# Shaping an antibody against a Ner DNA-binding protein

The target is a Ner winged helix-turn-helix DNA-binding domain-containing protein from Pseudomonadota. The binding site spans helices and neighboring loops, mixing nonpolar surface with positively charged side chains.

Target sequence: MKNTREDWHPADIIAAIRKKGSTLTALSRDSGLGASTLSNTLSRRWPKGELIIATMIGVPAWEIWPSRYYNANGELVVPKLRPPKAEA

Starting antibody Fv: VH: EVQLVESGGGLVQPGRSLRLSCTASGFTFSDHWMSWVRQAPGKGLEWVAEIENKKNGGHTEYAESVKGRFTISRDDSKSIVYLQMNSLRTEDTALYYCTRTNLFLSPDTFGFIETFDVWGKGTTVTVSS VL: DIQMTQSPSSVSASVGDRVTITCRASQSVFYLLNWYQQKPGKAPKLLIYAASSLQSGVPSRFSGSGSGTDFTLTISSLQPEDFASYFCQQTFDEPLTFGGGTKVEME

Modelled complex:
């Protein structure tokens, strides 16, 4: 079994938000987004959504989603600030 | 020392084109996003365009007011970022600044931080009949 | 687009005064708010990032505070070199919008 990804499971992320007294839907609305918009962060890379969730949980985004923030050499890199539009 | 120097500004008639250049020195240009920000006389700052470093995909974005008319590009071998401005309008009259984007991760902020940490002196574009 | 509203648009002050400038976002930008100083005839210079973090080389008389929609830049004791215009910028979402500026001028 290869395990090159240490990302939190989506259920653990949702639970951590609830332990802070909120929900993903409530956090999305409180951040000025549509009620379901923030949930996209669970399935795809979105640095701004990752920042919102990380701030609520109190854990850096690169600890929640290592696969999105570390390169193949294991180096922490600055992510794209905007959603990808196409492969370069 | 880190430096950005803009050039190519001037007086042009509406509907014409102008190409701005920004020459960078003192840092690894190919690692940085670059942007153009303009300031109309007596007005505030308006972000115009950005271009990612090629390692991040080289994607470009534009303010709605210039989309379809302006094109940002970069030549990493010369450390130059360009702004091609077509179909110029009088409302494009401004001092155009080249900026370097500093992107970094900070444990104190739980995520990434974006700043425009280096600015050139600007080059003036005047669009007038 | 996220609109950034600064107030006041100008303030007359004397050396030694405490000056407070506010910036309000049309929606939450969390702490993703920068402050820039622009002296006449010069390019903007970064002062504060992430609402309250001081850029290297910026004097400690400058401080920033706030989160969400309401932000404040404070100059605790105005110096002659601080007469300038000040701009906030949000970096939460594209386009990366600036406030309209606040001019701090000599009384």

Residues are numbered sequentially along each chain, not by an antibody convention. All structures and binding outcomes here are computed, not measured.

At the start, the third VH loop lies across target residues including Trp62, Tyr69 and Leu81. VL meets the helix carrying Lys48, Leu51 and Ile52, while glutamates from both chains pair with target Arg82. Each step mutates the template, the best design so far, which is initially the starting Fv.

## 1. VH F110Y

What does adding a hydroxyl to this ring in CDR-H3 do?

Result: Predicted affinity is about the same, and the template stays. Like phenylalanine, tyrosine rests against target Ala54, Thr55, Gly58, Val59 and Pro60 and makes a backbone hydrogen bond with Ala61. The shared ring probably does the packing. VH Phe112 loses contact with target Lys48 at no evident cost.

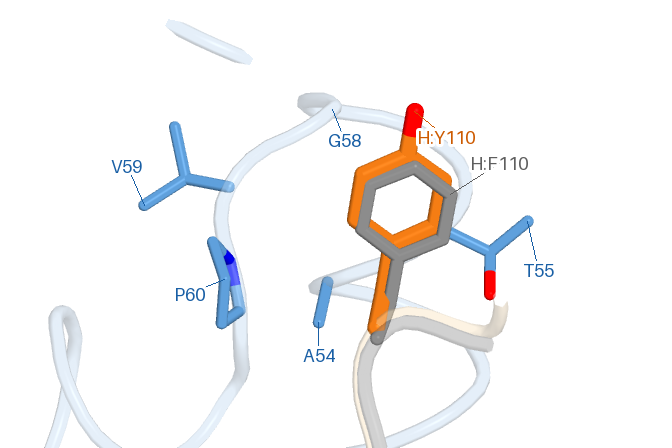
VH F110Y, with the old side chain gray, the new one orange, and target Ala54, Thr55, Gly58, Val59 and Pro60 blue. The close-ups each come from a single predicted structure, whose polar contacts are dashed; a bond that most other predictions lack is treated as absent in the text.

## 2. VH N56H

How does histidine compare with asparagine in CDR-H2?

Result: The mutation is predicted to be harmless, but is not kept. Asparagine lies against target Lys80 with a hydrogen bond involving the backbone. Histidine instead contacts Val78 and bonds to its backbone, apparently an even trade. VH Phe112 again leaves target Lys48.

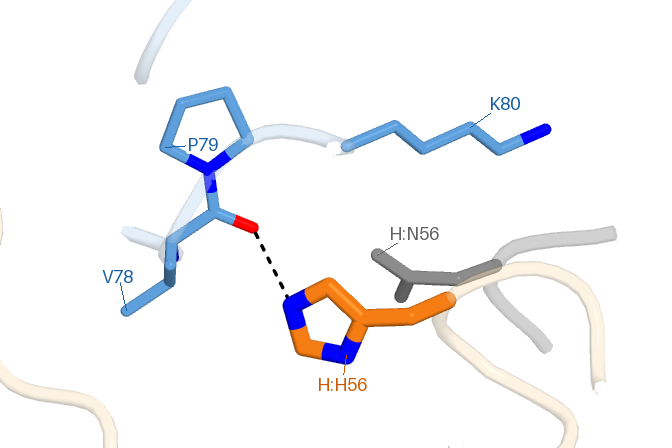
VH N56H beside target Val78, Pro79 and Lys80.

## 3. VH G111D

What follows when a CDR-H3 glycine becomes aspartate?

Result: Predicted affinity falls sharply, so glycine stays. It only grazes target Leu51 and Trp62, and the variant cannot be placed reliably. Aspartate may crowd this nonpolar spot, where its charge would be poorly hydrated, or disturb a turn that needs glycine.

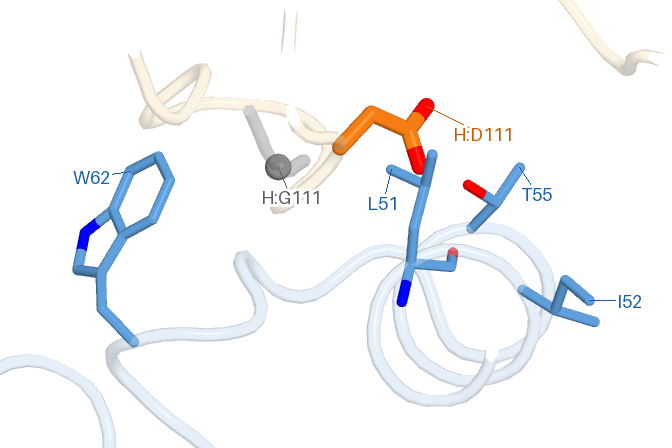
VH G111D laid onto the template's pose, near target Leu51, Ile52, Thr55 and Trp62.

## 4. VL F92E

How does an acid fare in place of this CDR-L3 ring?

Result: The variant is less likely to bind, by the model, and is dropped. Phenylalanine sits against target Ile52 and has a backbone hydrogen bond to Lys48. Glutamate could in principle pair with that lysine, but no dependable pose emerges. Lost nonpolar packing is a plausible cause.

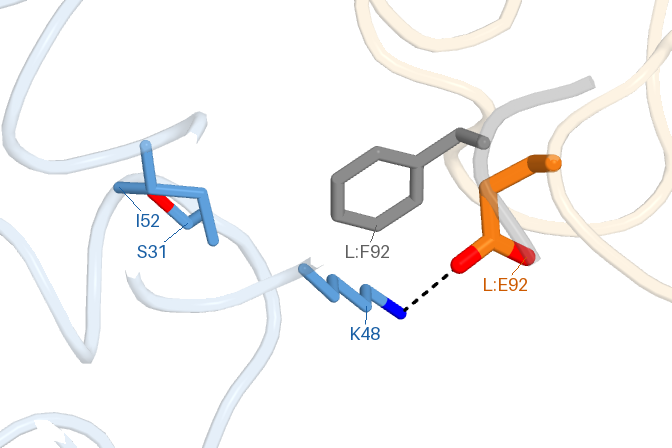
VL F92E with target Ser31, Lys48 and Ile52.

## 5. VH G57L

What happens when a CDR-H2 glycine becomes leucine?

Result: Predicted binding hardly moves, and the template stands. Glycine brushes target Lys80, while leucine finds no lasting partner, suggesting room for a side chain but little for it to do. VH Phe112 loses its packing against target Pro47 and Lys48.

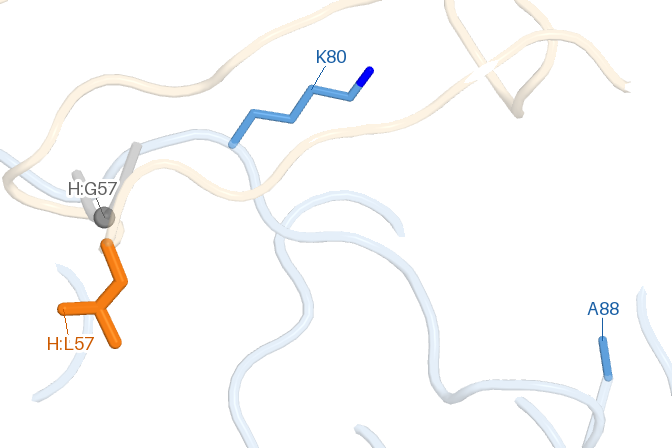
VH G57L with target Lys80 and Ala88.

## 6. VL F30D

What does aspartate do in place of this CDR-L1 phenylalanine?

Result: It is expected to hurt badly and is rejected. The original ring leans on target Ile52, and the variant has no trustworthy pose. A short, charged side chain is probably a poor partner for that hydrophobic helix surface.

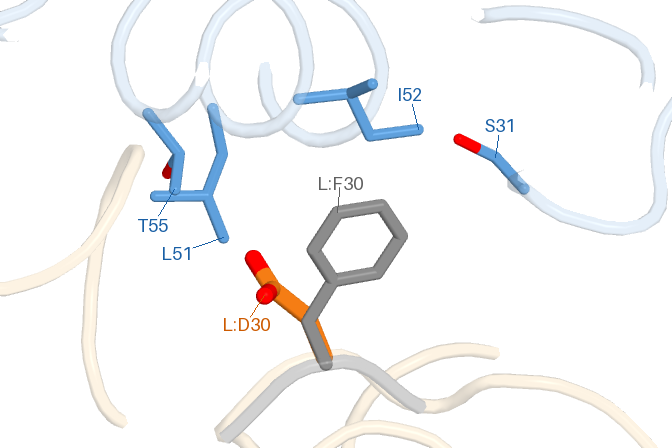
VL F30D laid onto the template's pose, near target Ser31, Leu51, Ile52 and Thr55.

## 7. VH F112I

Does exchanging this CDR-H3 ring for a branched side chain matter?

Result: The model predicts about equal binding, so phenylalanine remains. The ring contacts target Pro47, Lys48 and Leu81, whereas isoleucine meets Pro47, Tyr69, Val78 and Pro79. This region seems to offer alternative ways to seat a hydrophobic group.

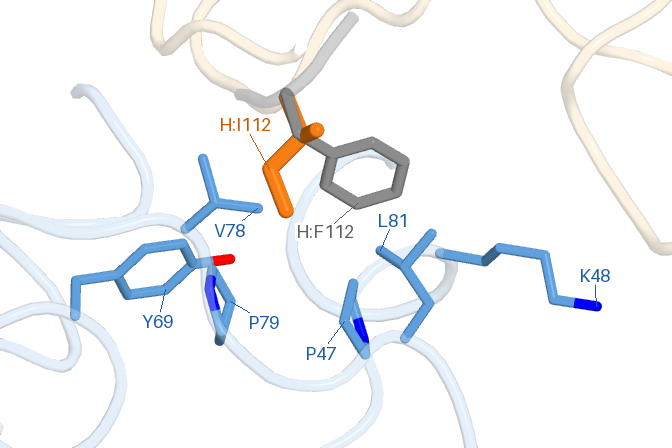
VH F112I among target Pro47, Lys48, Tyr69, Val78, Pro79 and Leu81.

## 8. VH L105W

What comes of enlarging this CDR-H3 leucine to tryptophan?

Result: The change is predicted to be neutral and is not adopted. Leucine touches target Trp62, Tyr69 and Leu76, but tryptophan retains only Trp62. VH Phe112 takes up leucine's former partners while leaving Pro47, Lys48 and Leu81, a rearrangement that may compensate.

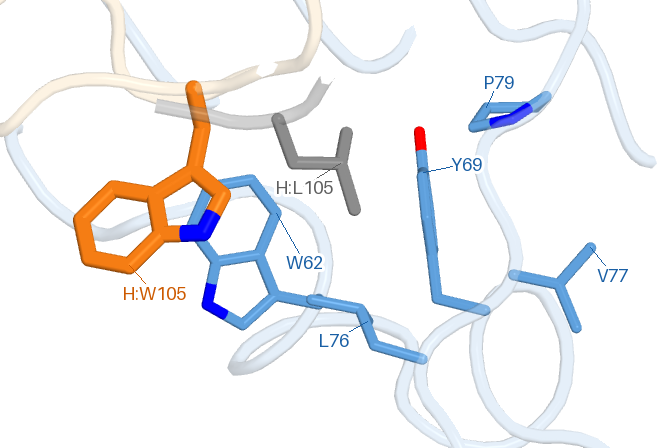
VH L105W with target Trp62, Tyr69, Leu76, Val77 and Pro79.

## 9. VL F30Y

How does tyrosine compare with phenylalanine at this CDR-L1 position?

Result: The variant is predicted to bind worse, and the template is unchanged. Tyrosine preserves the ring that meets target Ile52, yet the complex cannot be modelled with confidence. The hydroxyl's polarity or added length may be unwelcome, though no new contacts are available to show why.

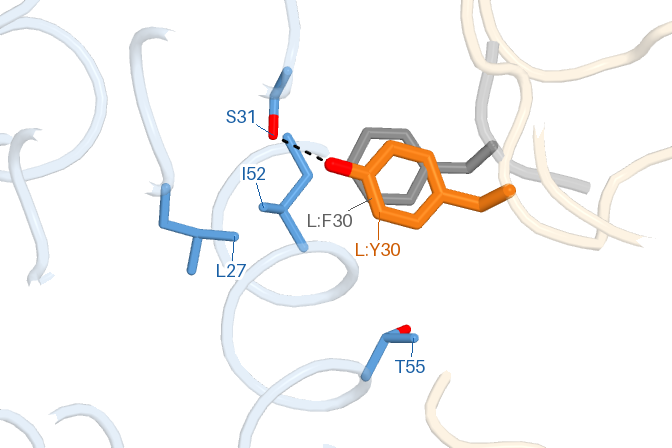
VL F30Y near target Leu27, Ser31, Ile52 and Thr55.

## 10. VH S106G

What is the effect of removing this CDR-H3 serine's side chain?

Result: Expected affinity stays roughly level, and serine is retained. It only skims target Trp62, and glycine makes no consistent contact. VH Leu105 loses target Tyr69, while VH Phe112 trades Pro47 and Lys48 for Val78 and Pro79. The serine itself appears to contribute little.

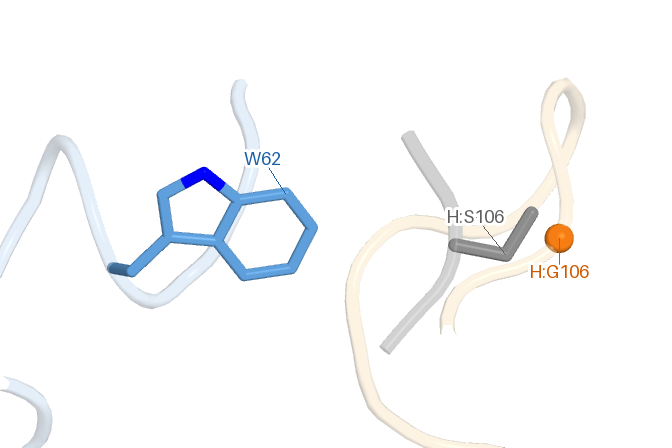
VH S106G beside target Trp62.

## 11. VH L103M

How does methionine fare in place of this CDR-H3 leucine?

Result: It is expected neither to help nor to hurt, so leucine stays. Both nestle against target Val78 and Leu81, which suggests that a medium-sized nonpolar side chain suffices, branched or not.

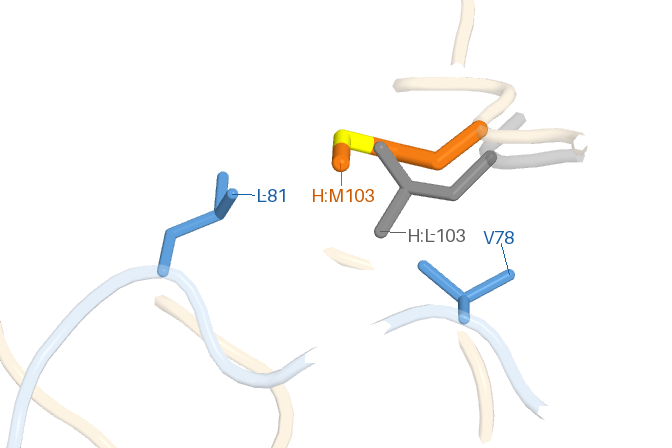
VH L103M with target Val78 and Leu81.

## 12. VL F92L

What if this CDR-L3 position stays hydrophobic but is no longer aromatic?

Result: Predicted affinity falls, and the mutation is discarded. The variant lacks a reliable pose to compare with phenylalanine's contacts at target Lys48 and Ile52. Together with step 4, this suggests that the ring's size or flat shape matters beyond being nonpolar.

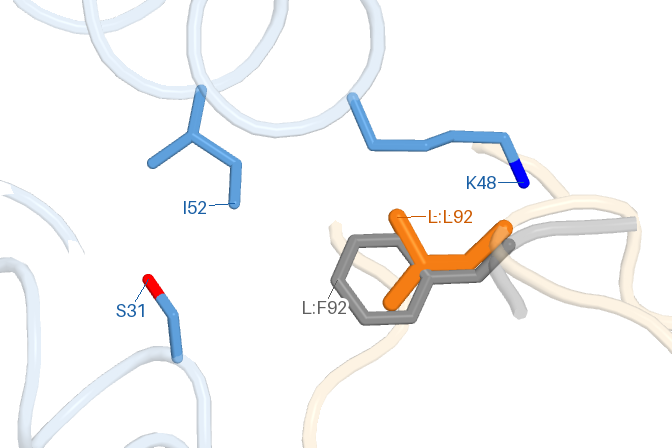
VL F92L near target Ser31, Lys48 and Ile52.

## 13. VH G111M

How does a flexible, nonpolar side chain compare with glycine here in CDR-H3?

Result: Methionine is predicted to be harmful and is not kept. Its chemistry might suit target Leu51 and Trp62, which glycine lightly touches, but no convincing pose results. Charge alone therefore seems unlikely to explain step 3, leaving space or loop shape as candidates.

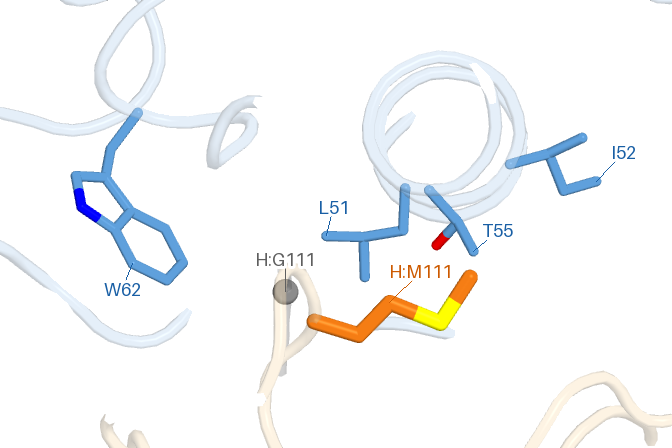
VH G111M with target Leu51, Ile52, Thr55 and Trp62.

## 14. VL F30S

What does a small, neutral, polar residue do at this CDR-L1 position?

Result: By the model, binding becomes less likely, so phenylalanine stays. The variant's placement is uncertain, and serine presumably cannot cover target Ile52 as the ring does. Aspartate, tyrosine and serine differ in size but all add polarity, which may be their common drawback.

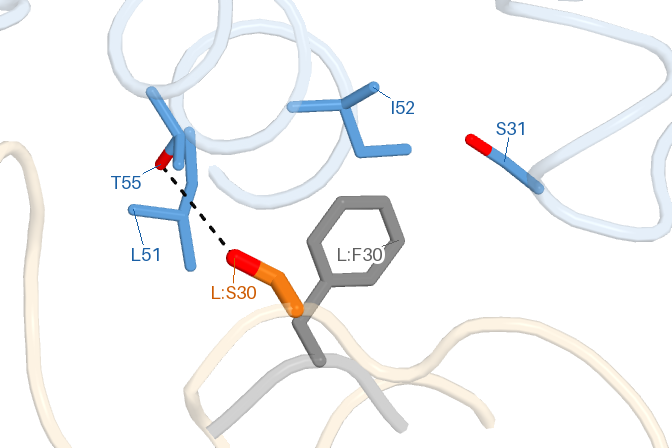
VL F30S near target Ser31, Leu51, Ile52 and Thr55.

## 15. VL E94Y

What happens when this CDR-L3 glutamate becomes tyrosine?

Result: Predicted affinity rises greatly, and the variant becomes the template. Glutamate lies against target Arg82 and forms a salt bridge with it, whereas tyrosine only grazes it. Elsewhere, VH His59 gains packing against Arg82, and VL Phe92 against target Lys48.

Tyrosine's own contact does not explain the gain, which may come from better seating of its neighbors. The lost bridge may also have been expendable, since VH Glu50 and Glu114 pair with the same arginine in the starting design.

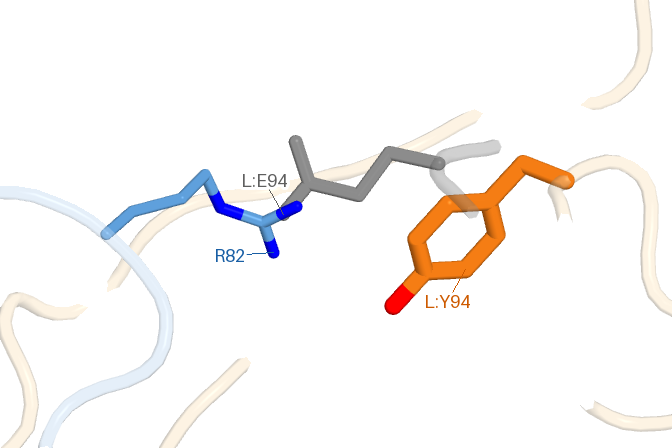
VL E94Y beside target Arg82.

## 16. VL Y31K

With E94Y in place, what does lysine do instead of this CDR-L1 tyrosine?

Result: The variant is predicted to bind better and becomes the template, carrying both mutations. Before the swap, tyrosine makes only glancing contact with target Leu51 and Thr55. Lysine has no stable target partner, so the contacts leave this gain unexplained.

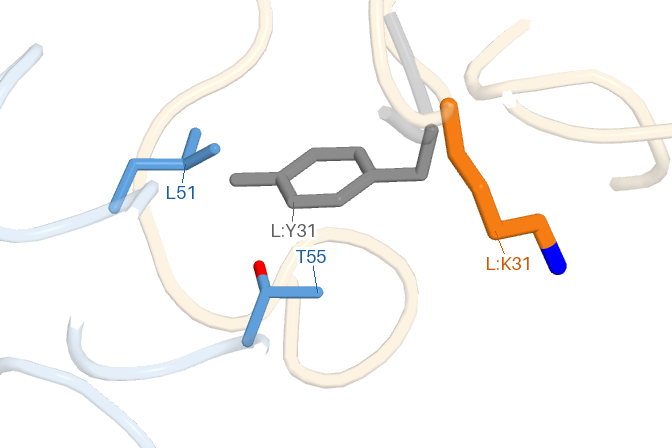
VL Y31K with target Leu51 and Thr55.

## 17. VL F92D

How does aspartate fare at this CDR-L3 position in the updated template?

Result: It is predicted to bind far worse and is rejected. Phenylalanine presses against target Lys48 and Ile52. Aspartate keeps the Lys48 contact and adds a salt bridge to it, but loses Ile52.

The pose also shifts. VH His59, Leu105 and Pro107 lose target Arg82, Tyr69 and Trp62, respectively, while VH Phe112 gains Tyr69, Val78 and Pro79. The new charge pair apparently cannot repay the lost packing.

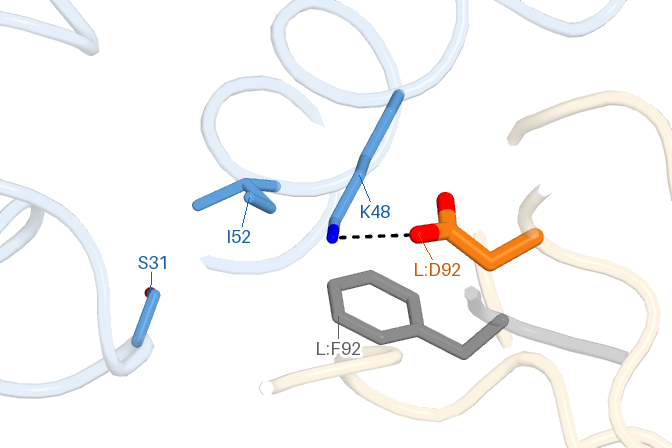
VL F92D with target Ser31, Lys48 and Ile52.

## 18. VH G111A

What does adding a methyl group to this CDR-H3 glycine do?

Result: Predicted affinity drops steeply, and glycine is retained. Its light contact with target Leu51 and Trp62 gives way to an uncertain pose. Since alanine, methionine and aspartate all fare worse, the loop may need a backbone conformation or close approach that only glycine permits.

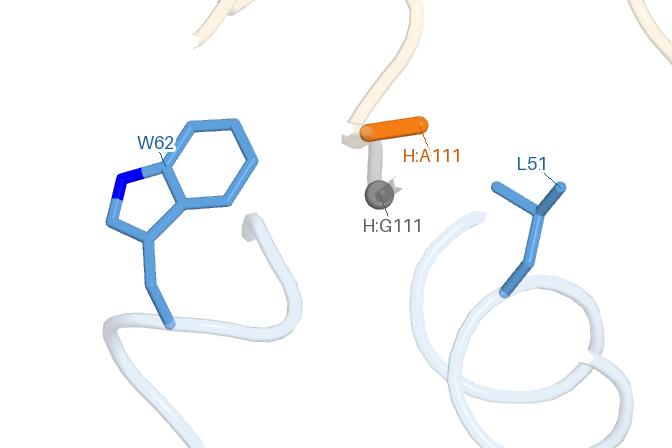
VH G111A beside target Leu51 and Trp62.

## The resulting design

The best design is the one from step 16, VL Y31K/E94Y. It is predicted to bind far better than the starting Fv, and its interface is modelled with confidence.

Final sequence: VH: EVQLVESGGGLVQPGRSLRLSCTASGFTFSDHWMSWVRQAPGKGLEWVAEIENKKNGGHTEYAESVKGRFTISRDDSKSIVYLQMNSLRTEDTALYYCTRTNLFLSPDTFGFIETFDVWGKGTTVTVSS VL: DIQMTQSPSSVSASVGDRVTITCRASQSVFKLLNWYQQKPGKAPKLLIYAASSLQSGVPSRFSGSGSGTDFTLTISSLQPEDFASYFCQQTFDYPLTFGGGTKVEME

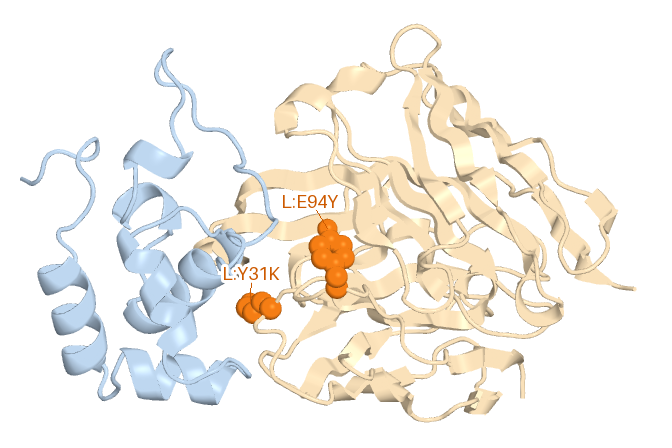
The final complex, with the target pale blue, the binder pale orange and the VL Y31K/E94Y side chains as orange spheres.

## What this target wants from a binder

The predictions favor a broad hydrophobic surface on CDR-H3. VH Leu103 covers target Val78 and Leu81, VH Leu105 and Pro107 meet Trp62, VH Phe110 lies along the stretch from Ala54 to Ala61, and VH Phe112 reaches Pro47, Lys48, Leu51 and Leu81. Methionine at 103, tryptophan at 105, tyrosine at 110 and isoleucine at 112 are each tolerated without predicted gain. Glycine is favored at VH 111 despite its slight contact, and even alanine should be avoided there.

On VL, the model favors phenylalanine at both 30 and 92, against the target helix around Ile52. Polar replacements at 30, and leucine or acids at 92, are expected to hurt. Tyrosine is preferred over glutamate at VL 94 and, in that background, lysine over tyrosine at VL 31, though neither preferred residue makes much direct contact.

In the final model, VH Glu61 and VL Asp93 form salt bridges with target Arg82 and Lys48, respectively, and VH His59 rests against Arg82. Acids thus have a place at this site, but the predictions argue against giving up a well-packed ring to add one.